Editing a minibinder against a bacterial monooxygenase family protein

A tryptophan, with its broad aromatic ring, was the landmark of this site. It sat on a helix of the target, a bacterial protein of the antibiotic biosynthesis monooxygenase family, and shared the site with several strands, a partly hydrophobic loop and a helix bearing arginines. Every structure and every verdict on binding here came from computation, and none from measurement.

The target sequence was: MFIAVYEFDVKEGRESAFRAAWVEVTEAIYAQCGSLGSRLHSTNRPNIFVGYAQWPSRAQWEKDHVLLGEGYERARATMRDCLVSSKTIHELEVCDDYLQSEAAER

The starting binder, 90 residues long, was: QLELTKDSQKLLKQLRKIVRKNEDDPEKAVKKLKKAVKKDKHLSKLAKKAANKVIEEAGKIPGLIDPAGQEFFNDLATEIAKGNYEAKKQ

Computed backbone of the complex, before any changes:
């Protein structure tokens, strides 16, 4: 399983717009590109967000995906407009997986 | 649904190589990406225009042009496929 980690530096005052656009973008990627889902994180720095994305393989992540949808296109433009900078900070292969489900511990 | 041709896939592979070779110099990467798009023999004029716009806009945001960058290369692939499709409709 492959993991991509992204760091987003978001323009001051655009954080809510960025988060809304990110959700629309990640939903389209999940629906159209074969990802396993993703998560956006706030950090101890107010304008810095970290994205975590799961993929079946690096090869699936690296494919040149054609993404369709007017809503997706609008969200991508909004996401870019909110950014000061963006970068992939880690490219990871899961070697040991000990994540635990909380469903059994109510 | 829109798909990339084999020639477009080959171009995108070439563009990834340009980005990898110029990771430390984004302005040089942008210039080389535009040059490679301009020289391509298979892209329609519409696809070239759309691809150049993606490259220019991404070049304004530090780090967005990334050799493994899903978002940048997906935007390129999408606009190339759309531009070639629109050109064929004429």

The binder's fourth helix lay across the site. Its Q70 touched that tryptophan, target W61, while its N74 and T78 hydrogen-bonded to the backbone of the target loop, and its E71 and D75 paired with the arginines. The binder loop ahead of this helix made backbone hydrogen bonds to target S86, on a strand. A script chose the edits, and each trial was built on the best design so far, the template, and compared with it.

Trial 1 made the edits L2→Y and K82→N, and the result was predicted to bind worse. Near the binder's N terminus, tyrosine rested against target L68 just as leucine had. On the fourth helix, however, the short, neutral asparagine gave up lysine's salt bridge to target E73, and binder E71 also lost hold of target R76. The lost charge pairs were the likelier cause, though neither edit was tested alone.

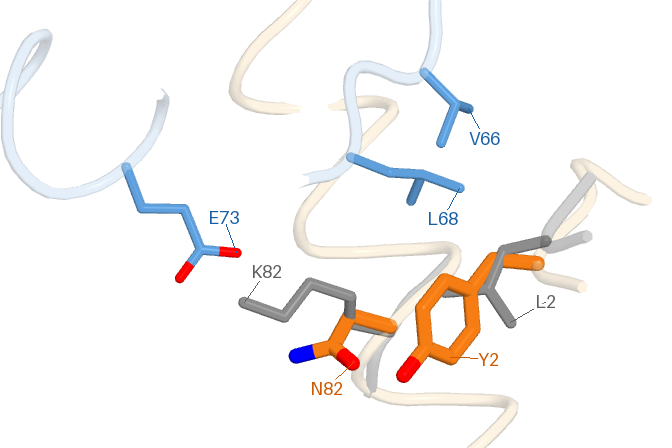
Binder edits L2→Y and K82→N, with old side chains in gray, new ones in orange, and target V66, L68 and E73 in blue. Dashes in these pictures mark polar contacts in a single prediction; only those that persist from model to model count as bonds in the text.

In trial 2, R16→N and P62→K gave a design predicted to bind far worse. R16, on the binder's first helix, had formed a salt bridge with target D64 and a hydrogen bond to the backbone of target E62. P62, in the binder loop, had bonded backbone to backbone with target S86. The variant could not be placed reliably on the target, so any explanation was tentative: asparagine lacked arginine's reach and charge, and removing proline may have loosened the loop.

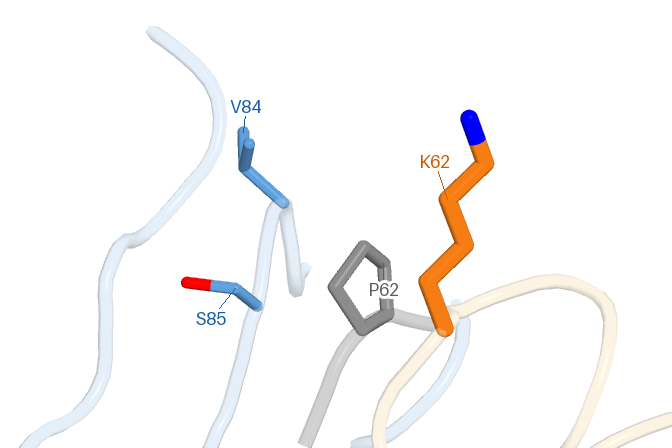
Binder edit P62→K near target V84 and S85, with the variant laid onto the template's pose.

Trial 3 tried L64→F alone, and predicted binding stayed about the same. Phenylalanine kept this loop position's backbone bond to target S86 and its contact with target R80, and it reached target R76 as well. There was apparently room for a larger hydrophobic group, but little reward for one. The starting design remained the template.

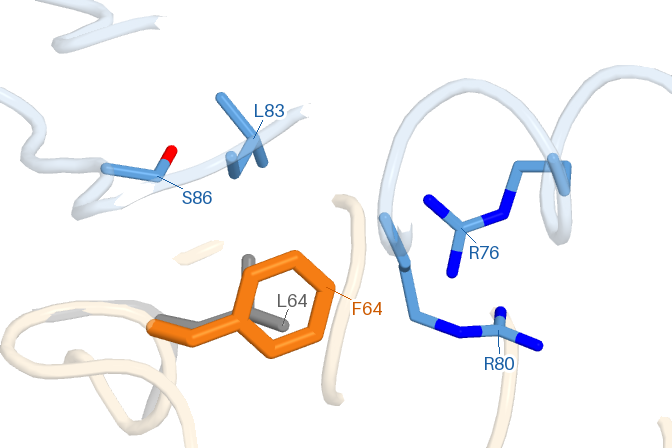
Binder edit L64→F with target R76, R80, L83 and S86.

With L12→K and I61→L, trial 4 was predicted to bind worse. Lysine on the first helix added a salt bridge to target D64, and leucine in the loop added target L83 to isoleucine's contacts with R80 and S85. Elsewhere, binder L4 left target V66, and binder E71 switched from target R76 to R80. Those changes may have outweighed the local gains, a reason always to look beyond the edited residues.

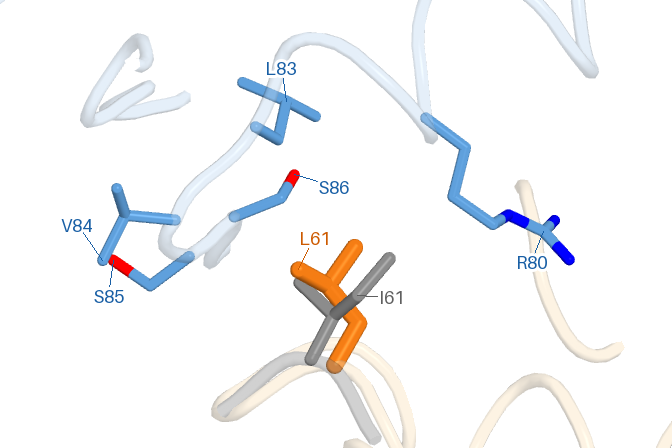
Binder edit I61→L beside target R80 and L83 through S86.

Trial 5 combined E57→Y with G63→Q and was predicted to bind about as well as the template. On the third helix, tyrosine replaced a salt bridge to target R80 with packing and a backbone hydrogen bond to the same residue. The loop glycine had only grazed target S86 and K87, and glutamine found no lasting partner. Other contacts came and went, perhaps cancelling out, and neither edit was kept.

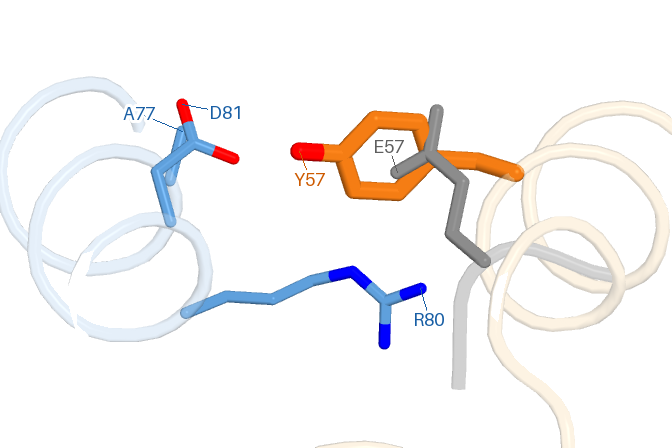
Binder edit E57→Y with target A77, R80 and D81.

Trial 6 brought L64→E and E79→Q, and this design was predicted to bind better. Glutamate at 64 preserved the backbone bond to target S86 and formed a salt bridge with target R76. On the fourth helix, binder E79 had sat close to another negative charge, target E73, whereas glutamine hydrogen-bonded to it. Adding an attraction and removing a repulsion could each have helped. Both edits entered the template.

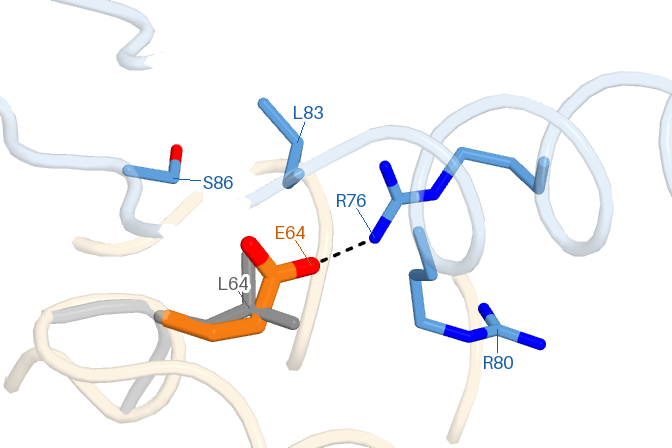
Binder edit L64→E with target R76, R80, L83 and S86.

For trial 7, with P62→E and N74→E, the prediction was far worse binding. The backbone bond from position 62 to target S86 disappeared. Binder N74 had nestled against target H65 and L67 and hydrogen-bonded to the H65 backbone, but glutamate held none of these contacts, and the binder shifted. An amide can donate a hydrogen bond to a backbone carbonyl and a carboxylate cannot, which may have mattered, as may the loss of the proline.

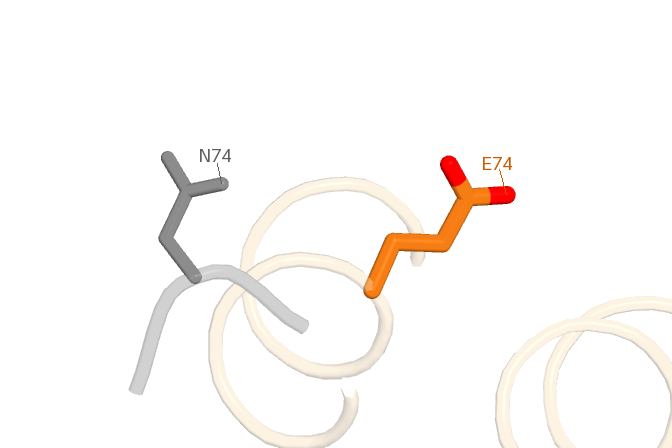
Binder edit N74→E, with the old binder laid onto the new pose and no target residue near enough to draw.

The single edit of trial 8, D75→Q, was predicted to make binding worse. In the template, this fourth-helix aspartate formed salt bridges with target R76 and R80 and a hydrogen bond with target Y72. Glutamine merely leaned against R76, and binder Q79 lost its bond to target E73. Because the edit stood alone, it gave good grounds to infer that negative charge suited this spot beside the arginines.

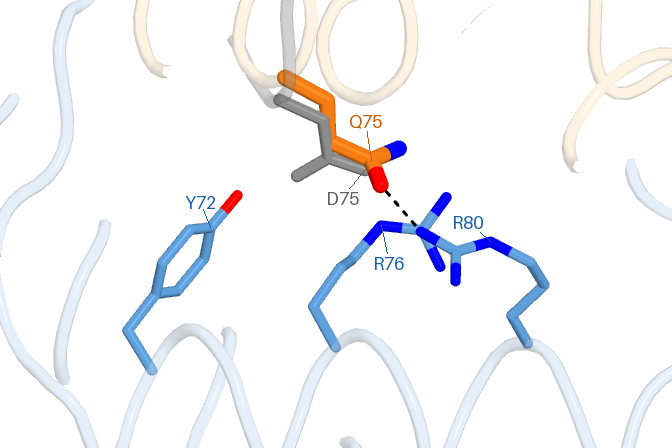
Binder edit D75→Q with target Y72, R76 and R80.

Trial 9 introduced Q70→I and Q79→M, leaving predicted binding essentially unchanged. Isoleucine gave up a hydrogen bond to target Y6 but still lay against target W55 and W61. Methionine exchanged the hydrogen bond to target E73 for simple packing, and binder D66 gained a bond to target T88. Neither glutamine's hydrogen bond seemed indispensable when packing remained. The template stayed as it was.

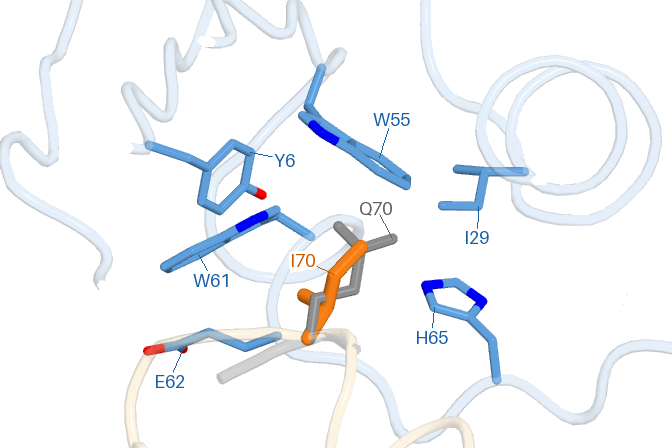
Binder edit Q70→I among target residues including Y6, W55 and W61.

Trial 10, carrying Q70→S and A77→L, was predicted to bind worse. Serine lost target Y6 and W55 and only brushed W61. Leucine, further along the fourth helix, touched target V66 as well as D64, but binder A81 lost V66 and binder R16 lost its bond to the target E62 backbone. Set beside the isoleucine result, this suggested that position 70 needed enough bulk to meet the tryptophans, although crowding by the leucine was also possible.

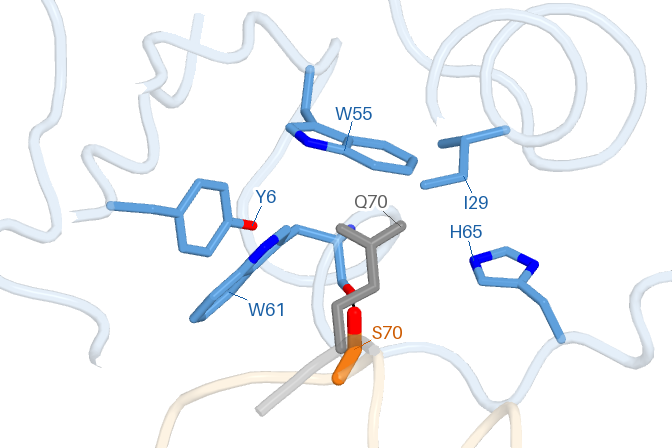
Binder edit Q70→S among target residues including Y6, W55 and W61.

Trial 11 made one edit, E71→M, and the binder was predicted to bind better. Glutamate on the fourth helix had formed a salt bridge with target R76. Methionine still lay along that arginine, and it also reached the hydrophobic target residues V25, I29 and M79. Covering this patch with a flexible nonpolar chain was apparently worth more than the charge pair. Meanwhile binder E57 picked up a salt bridge to target R80, and binder Q79 lost its bond to target E73. M71 was carried forward.

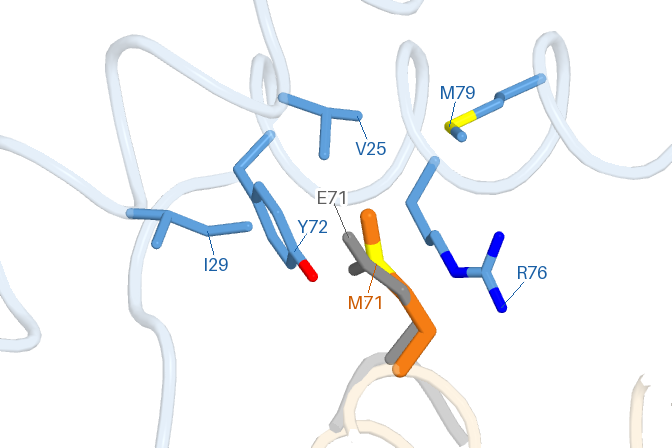
Binder edit E71→M with target V25, I29, Y72, R76 and M79.

In trial 12, L4→G and E64→D led to far worse predicted binding. Glycine, near the N terminus, retained almost none of leucine's contact with target V66. Aspartate kept the backbone bond to target S86 and added a hydrogen bond there, but the salt bridge to target R76 was gone, as was that between binder E57 and target R80. Aspartate may have been too short despite its matching charge, though the missing leucine could equally have been responsible.

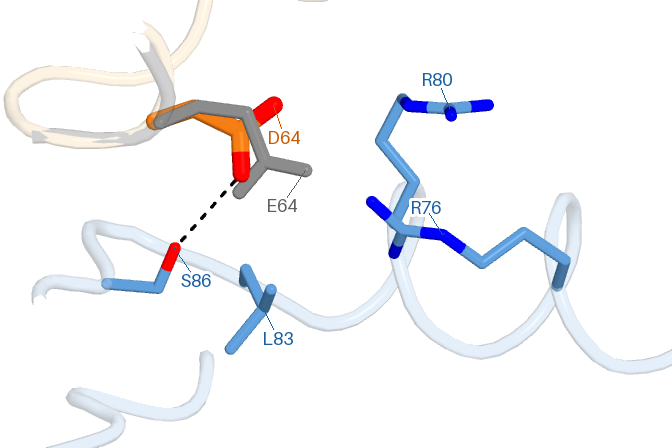
Binder edit E64→D with target R76, R80, L83 and S86.

Trial 13 paired E57→R with N74→Q and was predicted to bind worse. Arginine put a positive charge beside target R80, where there had been a salt bridge. Glutamine, one carbon longer than asparagine, still touched target L67 but lost both the packing and the backbone bond at target H65. Either the repulsion or the poorer fit of the amide could have accounted for the result.

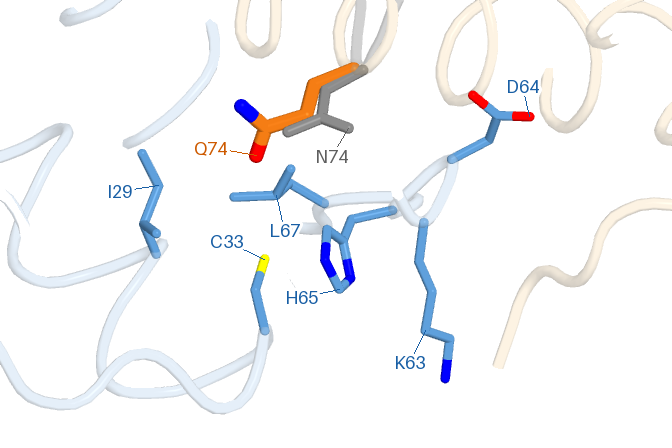
Binder edit N74→Q with target residues including D64, H65 and L67.

The edits of trial 14 were N84→E and Y85→E, and the design was predicted to bind better. Both sat late in the fourth helix, with no stable target contact before or after. The binder nevertheless shifted. Its I65 now met target W61 and made a backbone hydrogen bond to target T88, and its D66 settled against target K87. In exchange, binder L2 left target L68, and binder E57 and I61 left target R80. Direct contacts did not explain why these edits helped. Both joined the template.

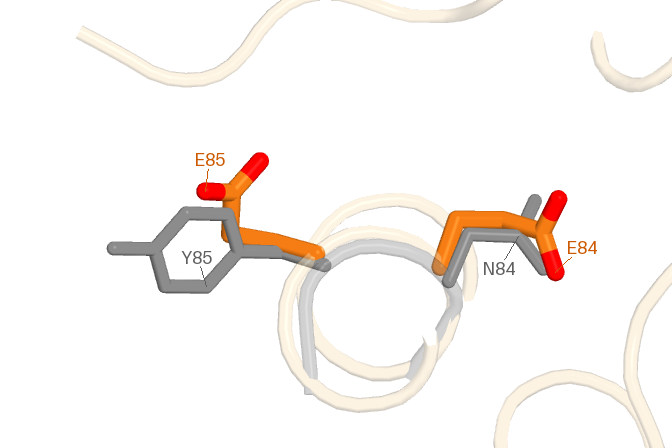
Binder edits N84→E and Y85→E, with the old binder laid onto the new pose and no target residue near enough to draw.

Trial 15 tested F72→I, which was predicted to bind worse. This fourth-helix phenylalanine had only skimmed target R80, and isoleucine made no lasting contact. Yet the binder moved, recovering some older contacts and losing those just gained by its I65 and D66. The aromatic ring may have supported the binder's own shape and so positioned the loop.

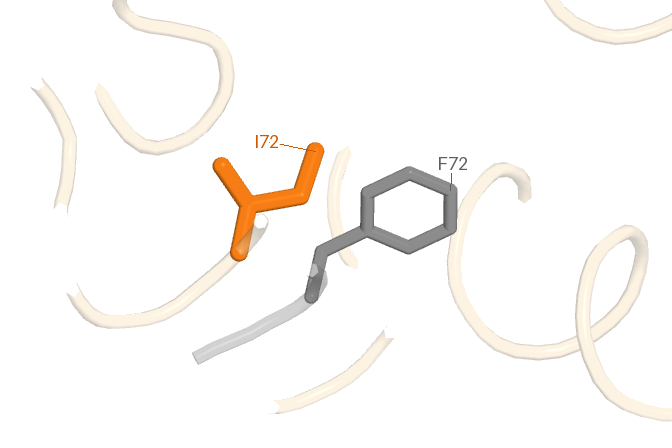
Binder edit F72→I, with no target residue near enough to draw.

With F73→Q and D75→E, trial 16 was predicted to bind far worse. Position 73 made only glancing contact with target D64 in either form. Glutamate at 75 kept the salt bridge to target R76 and added one to R80, but no longer packed against R76. The binder again shifted and lost the new contacts of its I65 and D66. Removing the ring may have disturbed the fold, or the longer acid may have displaced the helix; the extra salt bridge did not compensate.

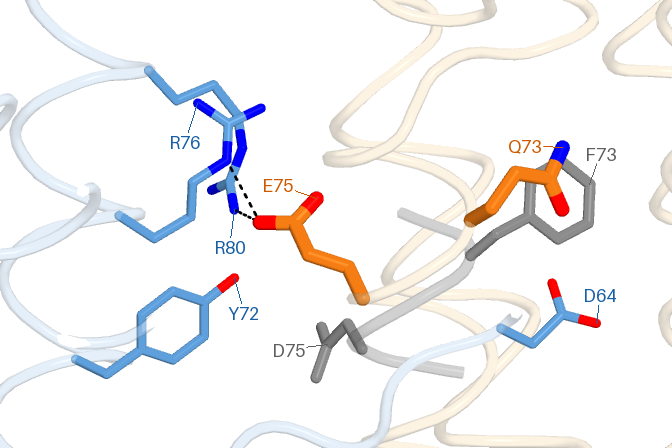
Binder edits D75→E and F73→Q with target D64, Y72, R76 and R80.

The best design overall was therefore that of trial 14, carrying L64→E, E71→M, E79→Q, N84→E and Y85→E. It was predicted to bind far better than the start, and its interface was modelled with confidence.

Its sequence was: QLELTKDSQKLLKQLRKIVRKNEDDPEKAVKKLKKAVKKDKHLSKLAKKAANKVIEEAGKIPGEIDPAGQMFFNDLATQIAKGEEEAKKQ

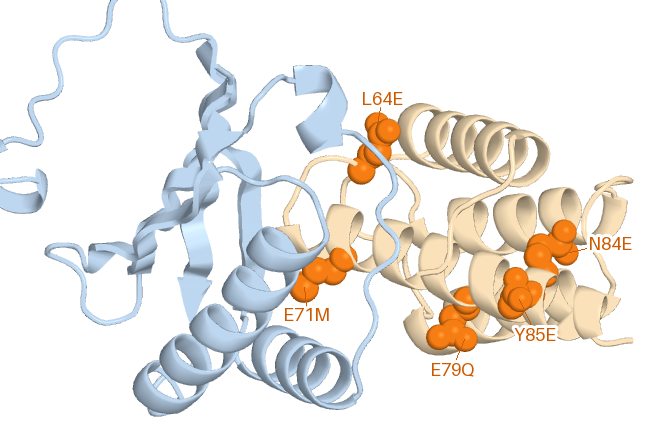
The whole final complex, with the target in pale blue, the binder in pale orange, and side chains that differ from the start as orange spheres.

What, then, did this target want? The predictions favored an interface carried by the binder's fourth helix and the loop before it. Binder residues 65 to 68 met the target strands through packing and backbone hydrogen bonds, with P67 against target Y6 and F8. Along the helix, they favored a side chain at 70 large enough to reach target W61, methionine at 71, aspartate at 75 beside target R76, and lysine at 82 opposite target E73. The target loop was held by the short polar side chains of binder N74 and T78, helped by L4, L12, R16 and A77. Of these preferences, only those at 71 and 75 rested on single edits.

The predictions also favored glutamate at binder position 64 together with a neutral residue at 79, and glutamates at 84 and 85, although none of these made a steady contact in the final pose. They argued against placing like charges beside target E73 or R80, and against assuming that a side chain one carbon longer or shorter would serve equally well at 64, 74 or 75. Designs that gave up binder P62, F72 or F73 were all predicted to bind worse, with only F72 tested alone, so residues that may shape the binder deserved care even where they scarcely met the target.